# Fitting a minibinder to a bacterial cupin

A phenylalanine lies on a strand of our target, a bacterial cupin type-2 domain-containing protein, offering its aromatic ring amid isoleucines, valines and leucines. Here we compare variants of a 64-residue minibinder that covers this patch with two helices and a loop. All structures and binding outcomes are computed predictions, not laboratory measurements.

Target sequence: MAEMRHAKVSELKVKHKSEQEGYEYYKRDFVPRGHADKSMVSIYEIPPLKAAYPYHYHIKNEETFYIISGEGILKTPDGERKVTAGDLLFFPADRNGAHKLVNTSAAETLVYIDFDVVHDLDVAVYPESDKIGIWGKDVNKVFRLGDEVDYYDGE

Starting binder: SAEQSAKNYAKIVSYLYQLGKDNPEFKPGVIELFKHFLEDPNVSRFLTEDIKTAIREAIADLEQ

Co-folded model of the target and the binder:
């Protein structure tokens, strides 16, 4: 049974990932996987000129971003658009929800909150590299649509 | 190649099917994902008719 949580963002543990050129983030989990049945909530800090994740969409999970500070370019199926502080971004669980968010500043950090409606098992589709990721409790597999591969292969 | 894609898709389908068989809590999710694979062009364009048939049979089995 999930419990109520209250924290200042500054008190949250930071996870840093910088394993692939062009991709880097600092992530603070407020509602991590396993804490709630239906939600995950994290705060991301994206360094200049980086993205957190490749272009993707989810088959079941829905994502909402609120841009706290900074600026970036959002890639969607309809093209690219600029985003700035105060913007809300909703990504449905369908190919129309495909997105990649890039910090376009050479100097400023892009900061956003990511609120996800989550499911026990989900698939992310990566249209630019023809891969899928299968995600769930103790499930973490990435396949090329034709072979099993590492997450960043082809990105 | 279509042949390479079919072999790789057989692995993906087998993995998901077994996941649903071994984990009853995942069964509804696997069924929904399989139905999506048949409908989404970013996935379905890699499926042969044999693999599509296998997916439909897996759905039917899991729905029992």
């Amino acid at each position: 049974m999930a419990e109520m949580r209250h924290a200042k963002v500054s008190e949250l543990k930071v996870k840093h990932k910088s394993e692939q050129e062009g991709y880097e983030y600092y992530k603070r989990d407020f509602v991590p996987r396993g804490h709630a049945d239906k939600s995950m909530v994290s705060i991301y800090e994206i360094p200049p000129l980086k993205a957190a994740y490749p272009y993707h969409y989810h088959i079941k999970n829905e994502e909402t971003f609120y841009i706290i500070s900074g600026e970036g370019i959002l890639k969607t199926p309809d093209g690219e658009r600029k985003v700035t502080a105060g913007d809300l971004l909703f990504f449905p669980a369908d190919r129309n929800g495909a997105h990649k968010l890039v910090n376009t500043s050479a100097a400023e950090t892009l900061v956003y909150i990511d609120f996800d409606v989550v499911h026990d098992l989900d698939v992310a589709v990566y249209p630019e590299s023809d891969k899928i990721g299968i995600w769930g409790k103790d499930v973490n597999k990435v396949f090329r649509l034709g072979d099993e591969v590492d997450y960043y292969d082809g990105e | 190649s279509a042949e390479q894609s079919a072999k790789n898709y057989a692995k993906i389908v087998s993995y998901l099917y077994q996941l649903g068989k071994d984990n009853p809590e995942f069964k509804p999710g696997v069924i929904e994902l399989f139905k999506h694979f048949l409908e989404d062009p970013n996935v379905s364009r890699f499926l042969t008719e044999d693999i599509k048939t296998a997916i439909r049979e897996a759905i039917a089995d899991l729905e029992q």

Substitutions are always in the binder. Each variant is built on and compared with the current lead, initially the starting design.

## 1. F46Y

Problem: What is the binding outcome of F46Y?

Solution: No meaningful shift is predicted. In the binder's loop, Phe46 rests against target Asp130 and Leu145. The more polar tyrosine holds no steady contact, yet the loss carries no evident cost. The lead stays.

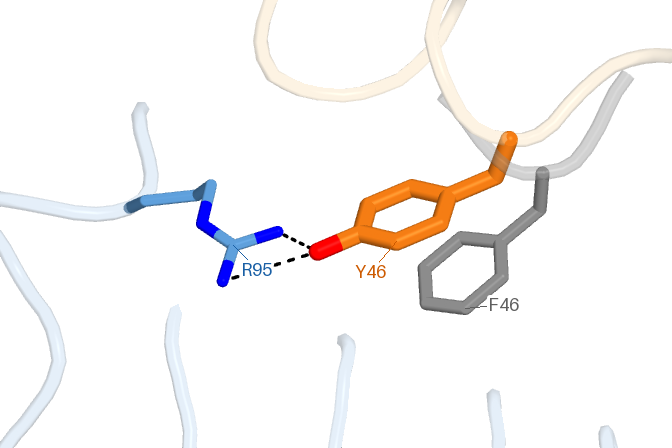
F46Y near target Arg95, with the old binder laid onto the new pose, the old side chain gray, the new one orange and target residues blue. In every panel, a dashed line is a polar contact in that particular model; a bond that most other predictions lack is treated as absent in the text.

## 2. I12M

Problem: Would I12M be a gain or a loss for binding?

Solution: Neither, as modelled. On binder helix 1, methionine covers target Ile132 and Phe143 as isoleucine does, plausibly because both are hydrophobic and similar in size. Binder Tyr9 adds a hydrogen bond to the target's Leu145 backbone, but the lead is unchanged.

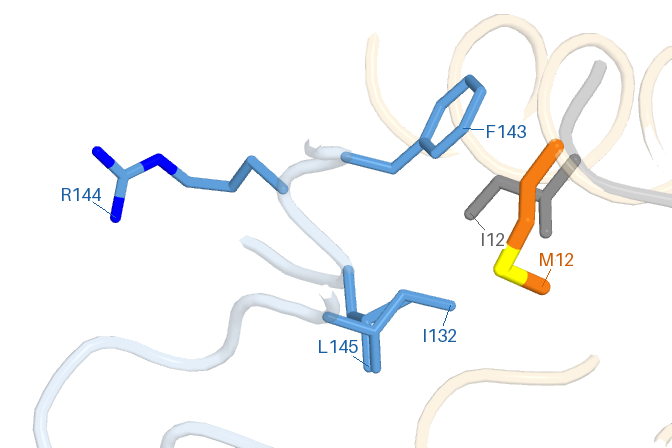
I12M with target Ile132, Phe143, Arg144 and Leu145.

## 3. S5V+L19M

Problem: Is binding better after S5V+L19M, or not?

Solution: It is predicted to be worse, so both are dropped. On the lead's helix 1, Ser5 grazes target Leu145 and Gly146, while Leu19 meets target Leu121 and Val139. The variant cannot be placed reliably. Losing serine's hydroxyl or leucine's branched shape could be responsible.

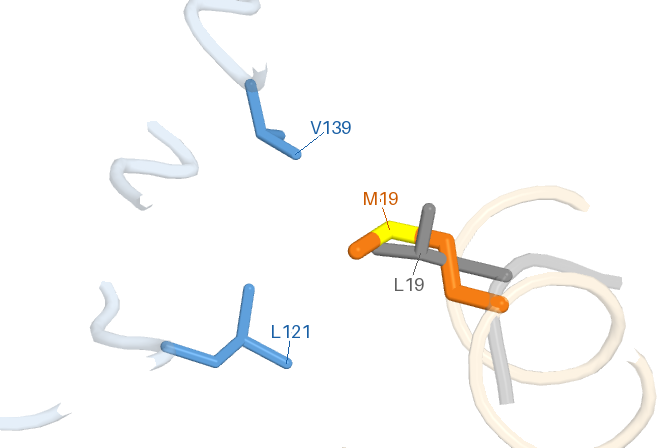
L19M with target Leu121 and Val139.

## 4. N8F+F26V+F46N

Problem: Does N8F+F26V+F46N bind more strongly than the current lead?

Solution: No, predicted binding weakens, and the lead stays. Binder Asn8 hydrogen-bonds to the target's Gly146 backbone, which a phenylalanine side chain cannot do. The variant also loses two rings: Phe46, and helix 2's Phe26, which covers target Asp120, Leu121 and Val139. Its pose is uncertain, and any of these changes may matter.

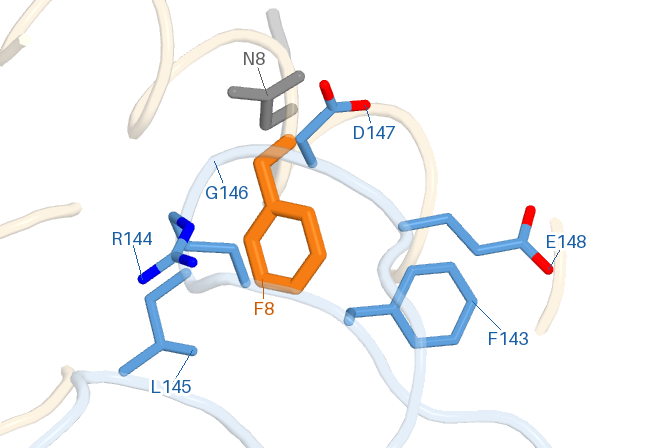
N8F near target Phe143 through Glu148, with the variant laid onto the earlier design's pose.

## 5. N8T+Y15M

Problem: A quick check on N8T+Y15M: gain, loss or wash?

Solution: A predicted loss, so neither is kept. Binder Tyr15 spans target Ile134, Val139, Lys141 and Phe143. Methionine may cover that surface poorly, or threonine may miss binder Asn8's hydrogen bond. No dependable structure emerges to test either idea.

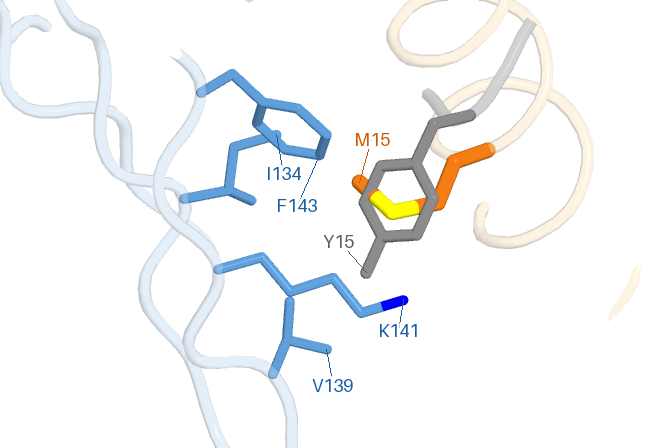
Y15M with target Ile134, Val139, Lys141 and Phe143.

## 6. P41E

Problem: Should the P41E variant bind worse than the current lead?

Solution: No, it is expected to bind about equally. Pro41 in the binder's loop leans on target Arg95. Glutamate could in principle pair with that positive charge, but it finds no lasting partner. Proline stays.

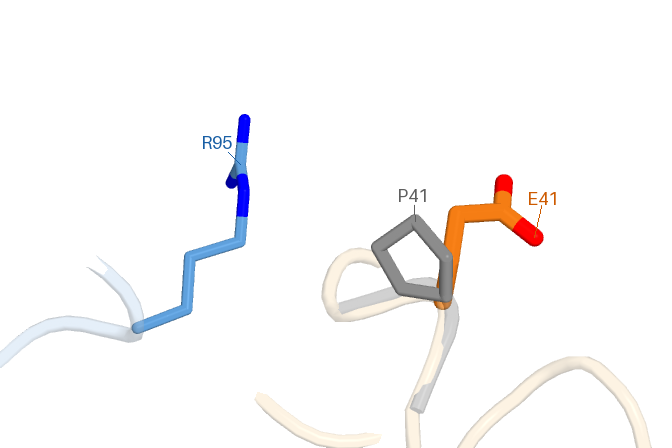
P41E beside target Arg95.

## 7. K11G+L33M

Problem: What does K11G+L33M do to binding?

Solution: The prediction hardly moves, and neither is kept. Binder Lys11 has no steady contact, and glycine only brushes target Phe143. On helix 2, Met33 retains leucine's contacts with target Leu121 and Val123 while exchanging Ile59 and Lys60 for Asp122, perhaps an even trade.

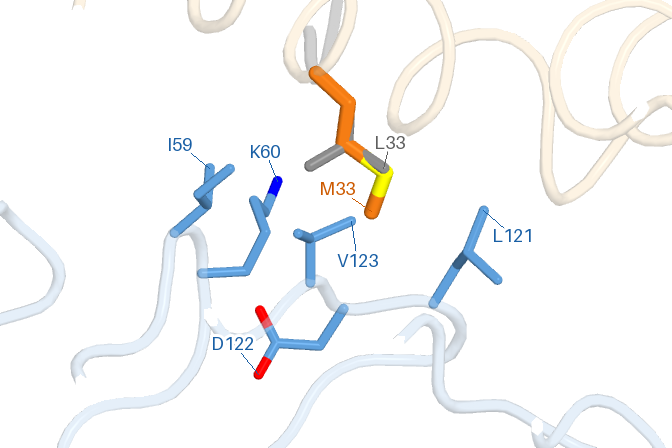
L33M with target Ile59, Lys60, Leu121, Asp122 and Val123.

## 8. L16F

Problem: Would L16F help or hurt binding?

Solution: Neither, by prediction. Leu16 on binder helix 1 touches target Ile134, and the larger phenylalanine also reaches target Val123. There seems to be room for a ring but no reward for it, so leucine stays.

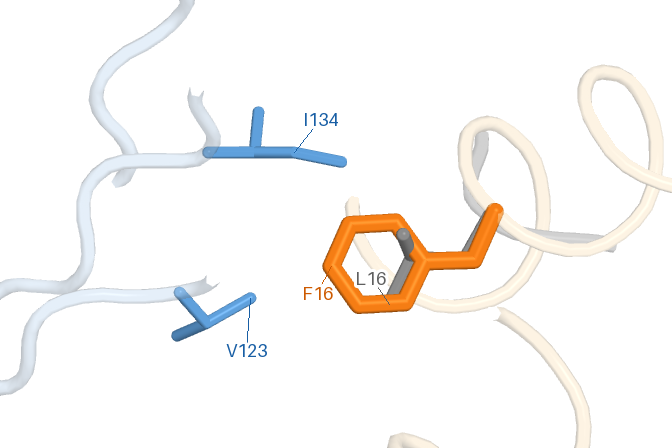
L16F with target Val123 and Ile134.

## 9. E32M

Problem: Is binding better after E32M?

Solution: No, computed binding is about the same. Glu32 on binder helix 2 forms a salt bridge with target Lys60, whereas neutral methionine simply lies against it. Binder Asp40 and Asn42 also lose hydrogen bonds to target Tyr57, and binder Arg45 loses its salt bridge to target Asp130. New contacts may compensate: binder Asn8 hydrogen-bonds to the target's Leu145 backbone, and binder Asn42 meets target Arg95. The lead stays.

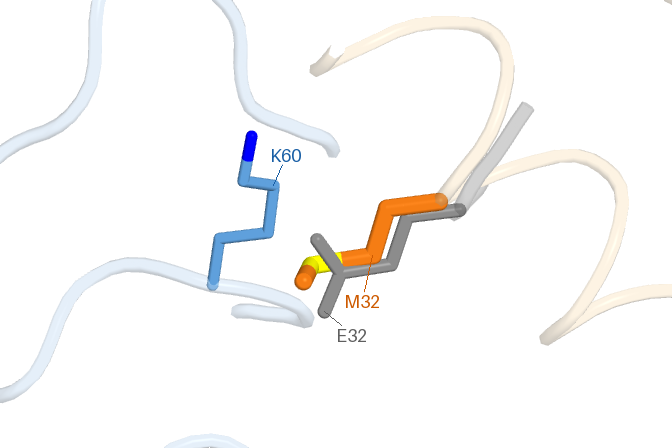
E32M beside target Lys60.

## 10. F26I+F37Y+D40L

Problem: Does F26I+F37Y+D40L bring stronger binding?

Solution: No, modelled binding weakens, and the set is dropped. It removes binder Phe26's ring, adds a hydroxyl where binder Phe37 meets the hydrophobic target Ile59, and eliminates the carboxylate that bonds to target Tyr57. Each is a plausible cost, but the variant has no trustworthy pose.

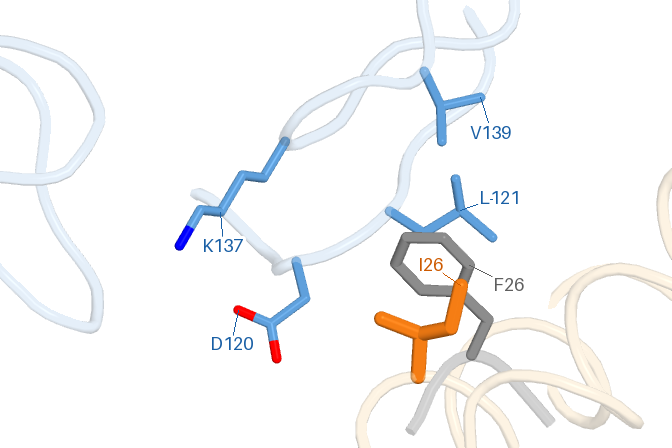
F26I with target Asp120, Leu121, Lys137 and Val139.

## 11. L19S+N42Y

Problem: Gain, loss or wash for L19S+N42Y?

Solution: A computed loss, with no well-defined complex. Small, polar serine probably cannot replace leucine against target Leu121 and Val139. In the binder's loop, a bulky tyrosine may also disrupt Asn42's hydrogen bond to target Tyr57. Neither carries forward.

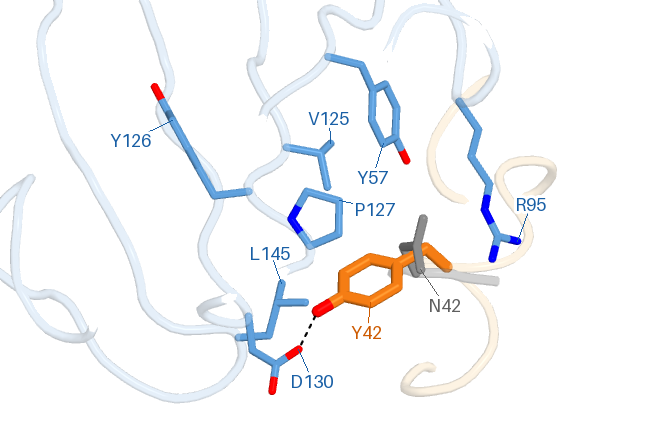
N42Y amid target residues including Tyr57, Arg95, Val125 and Asp130.

## 12. V30D+L33Y

Problem: Should V30D+L33Y bind worse than the current lead?

Solution: Yes, weaker binding is expected, and the lead stays. Both helix 2 positions face target Leu121, Val30 only lightly. A charge beside that hydrophobic residue could be costly, as could a larger side chain at binder position 33, though the variant's placement is unresolved.

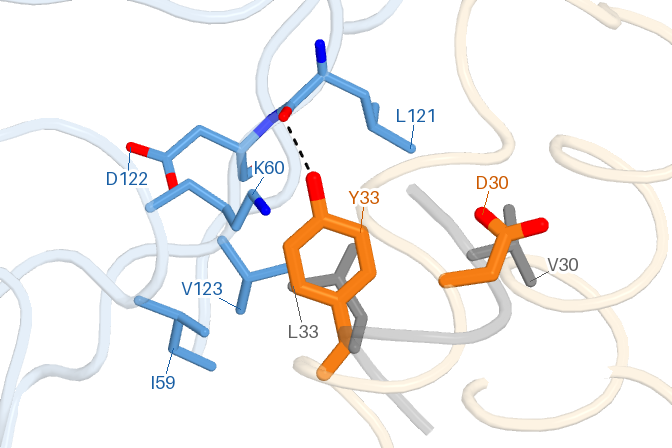
V30D+L33Y with target Ile59, Lys60, Leu121, Asp122 and Val123.

## 13. I12T+L16M

Problem: How does binding respond to I12T+L16M?

Solution: With no real predicted change. The smaller binder Thr12 keeps target Phe143 but lets go of Ile132, while binder Met16 still meets target Ile134. Binder Phe37 picks up target Ile132 and binder Leu33 reaches target Asp122, possibly offsetting that loss and the broken salt bridge to target Asp130. Neither substitution is kept.

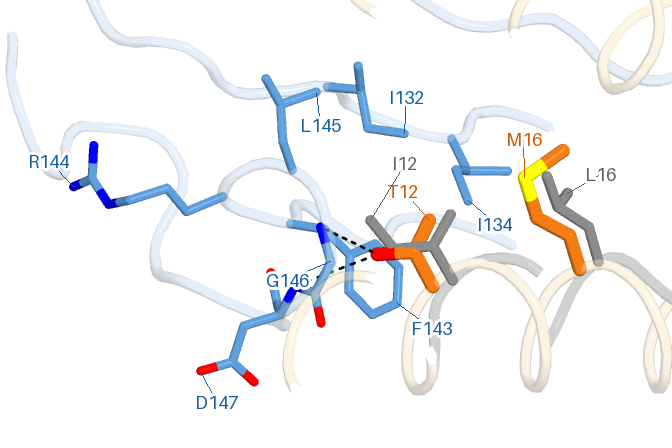
I12T+L16M near target Ile132, Ile134 and Phe143 through Asp147.

## 14. V30Y

Problem: Would V30Y be a gain or a loss?

Solution: A predicted loss, so valine stays. Binder Val30 only skims target Leu121, but a light contact need not mean spare room. Tyrosine may crowd the interface or the binder's own helices; without a reliable pose, that remains a guess.

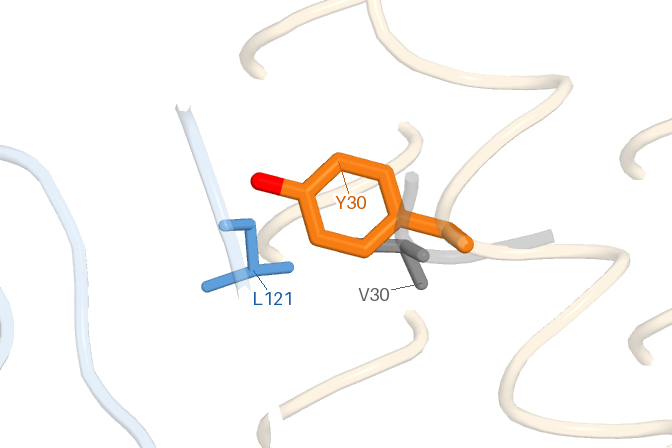
V30Y beside target Leu121.

## 15. N8H+G29L+L33M

Problem: Is binding better after N8H+G29L+L33M, or not?

Solution: Better, by prediction, and this variant becomes the current lead. Binder His8 preserves asparagine's hydrogen bond to the target's Gly146 backbone. On helix 2, Leu29 presses against target Lys60, Asp120 and Leu121, a surface glycine scarcely reaches, while Met33 covers target Leu121, Asp122 and Val123. Binder Ile12 also gains target Leu145. The extra packing may help, but no substitution can take sole credit.

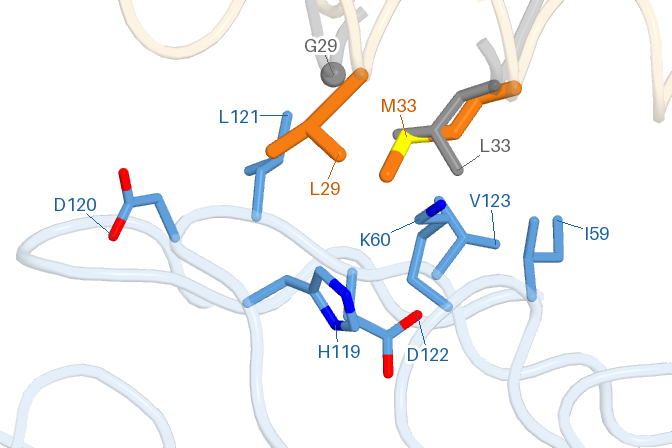
G29L+L33M with target Ile59, Lys60 and His119 through Val123.

## 16. I12F+L16F+F37M

Problem: Does I12F+L16F+F37M strengthen binding over the current lead?

Solution: No, predicted binding is far weaker, and the set is dropped. In the lead, Ile12, Leu16 and Phe37 together cover target Ile132, Ile134, Phe143 and Leu145. L16F alone is tolerated in variant 8, but two new rings a helical turn apart may collide, and losing binder Phe37 may hurt too. No convincing pose is available to settle it.

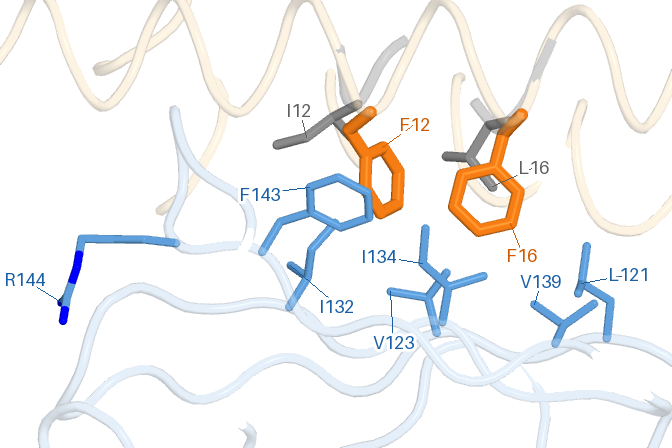
I12F+L16F near target Ile132, Ile134 and Phe143, with the variant laid onto the earlier design's pose.

## 17. H8N

Problem: A quick check on H8N: gain, loss or wash?

Solution: A wash, as computed. Asparagine keeps the hydrogen bond to target Gly146 and adds one to Asp147, while binder Ile12 loses target Leu145. This suggests that variant 15's gain does not depend on histidine. His8 nevertheless stays in the lead.

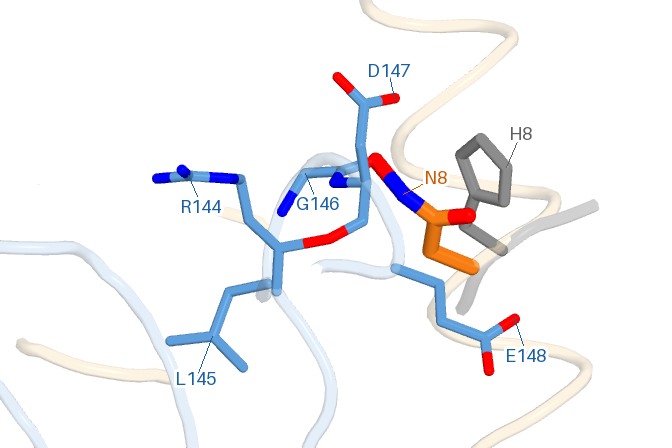
H8N with target Arg144 through Glu148.

## 18. L29G+M33A

Problem: Should L29G+M33A bind worse than the current lead?

Solution: No, it is predicted to bind better, and it becomes the lead. Both positions give up most of their packing: Gly29 just brushes target Lys60 and Leu121, and Ala33 grazes target Ile59 and Val123. However, binder Glu25 now meets target Asp120, and binder Val30 settles against target Leu121. Binder His8 leaves target Gly146 and Asp147 to hydrogen-bond with the Arg144 backbone. Smaller side chains may let helix 2 seat more comfortably, though their separate effects are unknown.

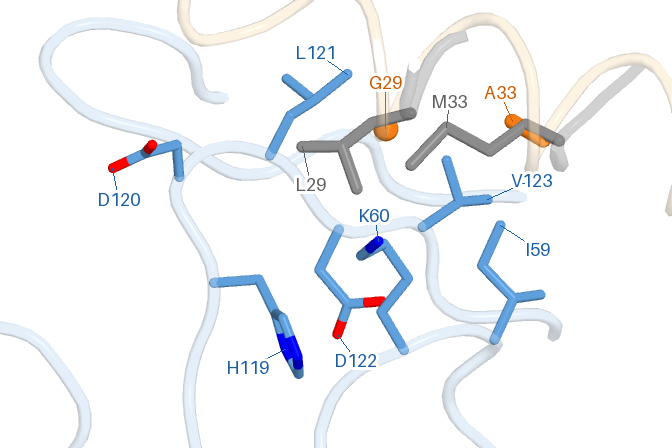
L29G+M33A with target Ile59, Lys60 and His119 through Val123.

## 19. Y9T

Problem: What is the binding outcome of Y9T?

Solution: A large predicted improvement, and it is kept. Tyr9 on binder helix 1 lies against target Leu145 and hydrogen-bonds to its backbone, whereas threonine hardly reaches it. Binder His8 also loses its bond to target Arg144. In exchange, binder Gln4, Tyr15 and Phe37 gain contacts with target Asp147, Val139 and Val123, respectively. Removing the bulky ring may let both helices fit better.

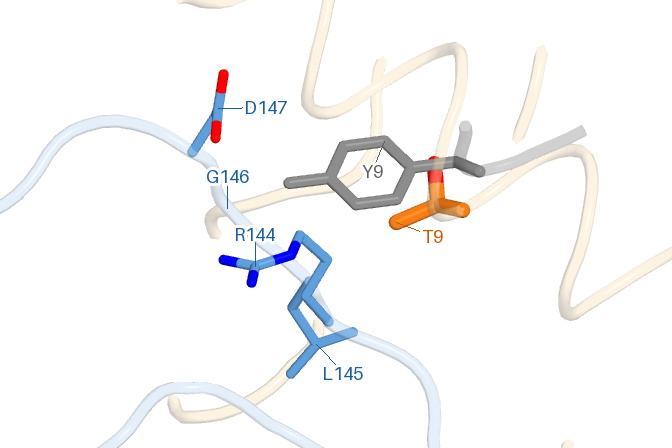
Y9T with target Arg144, Leu145, Gly146 and Asp147.

## What this target wants from a binder

Variant 19 ranks best overall. It differs from the start by N8H+Y9T+L33A, is predicted to bind far better, and has a confidently modelled interface.

Final binder: SAEQSAKHTAKIVSYLYQLGKDNPEFKPGVIEAFKHFLEDPNVSRFLTEDIKTAIREAIADLEQ

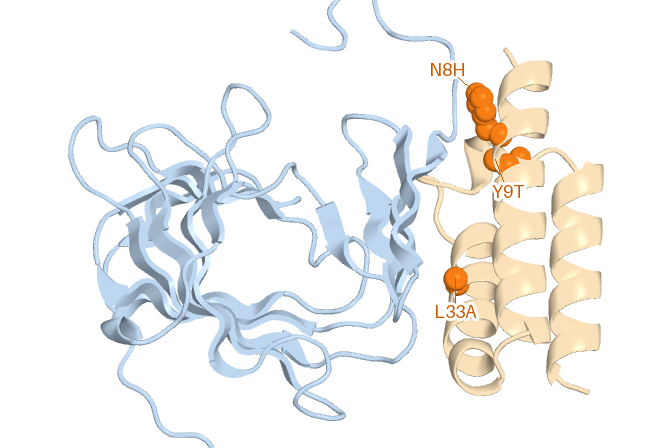
The whole final complex, with the target pale blue, the binder pale orange and the side chains that differ from the start as orange spheres.

The predictions favor a hydrophobic center. On binder helix 1, Ile12, Tyr15, Leu16 and Leu19 cover target Ile132, Ile134, Val139 and Phe143. On helix 2, Phe26 and Val30 meet target Leu121, and Phe37 meets target Val123 and Ile132. Rings at binder positions 15, 26 and 37 look worth keeping, although they are only ever replaced alongside other substitutions.

Polar side chains line the rim. Binder Gln4 and Ser5 hydrogen-bond to target Asp147 and the Leu145 backbone, and binder Asp40 and Asn42 to target Tyr57. Binder Glu32, Asp40 and Arg45 pair with target Lys60, Arg95 and Asp130, respectively. Several of these links can be traded away at little predicted cost.

Finally, the predictions favor restraint beside the center: threonine at binder position 9, and glycine with alanine at 29 and 33. They disfavor tyrosine at 30, along with combinations that put polar residues at 19 or 30 or rings at both 12 and 16. Here, a side chain that touches less of the target may let the rest of the binder fit better.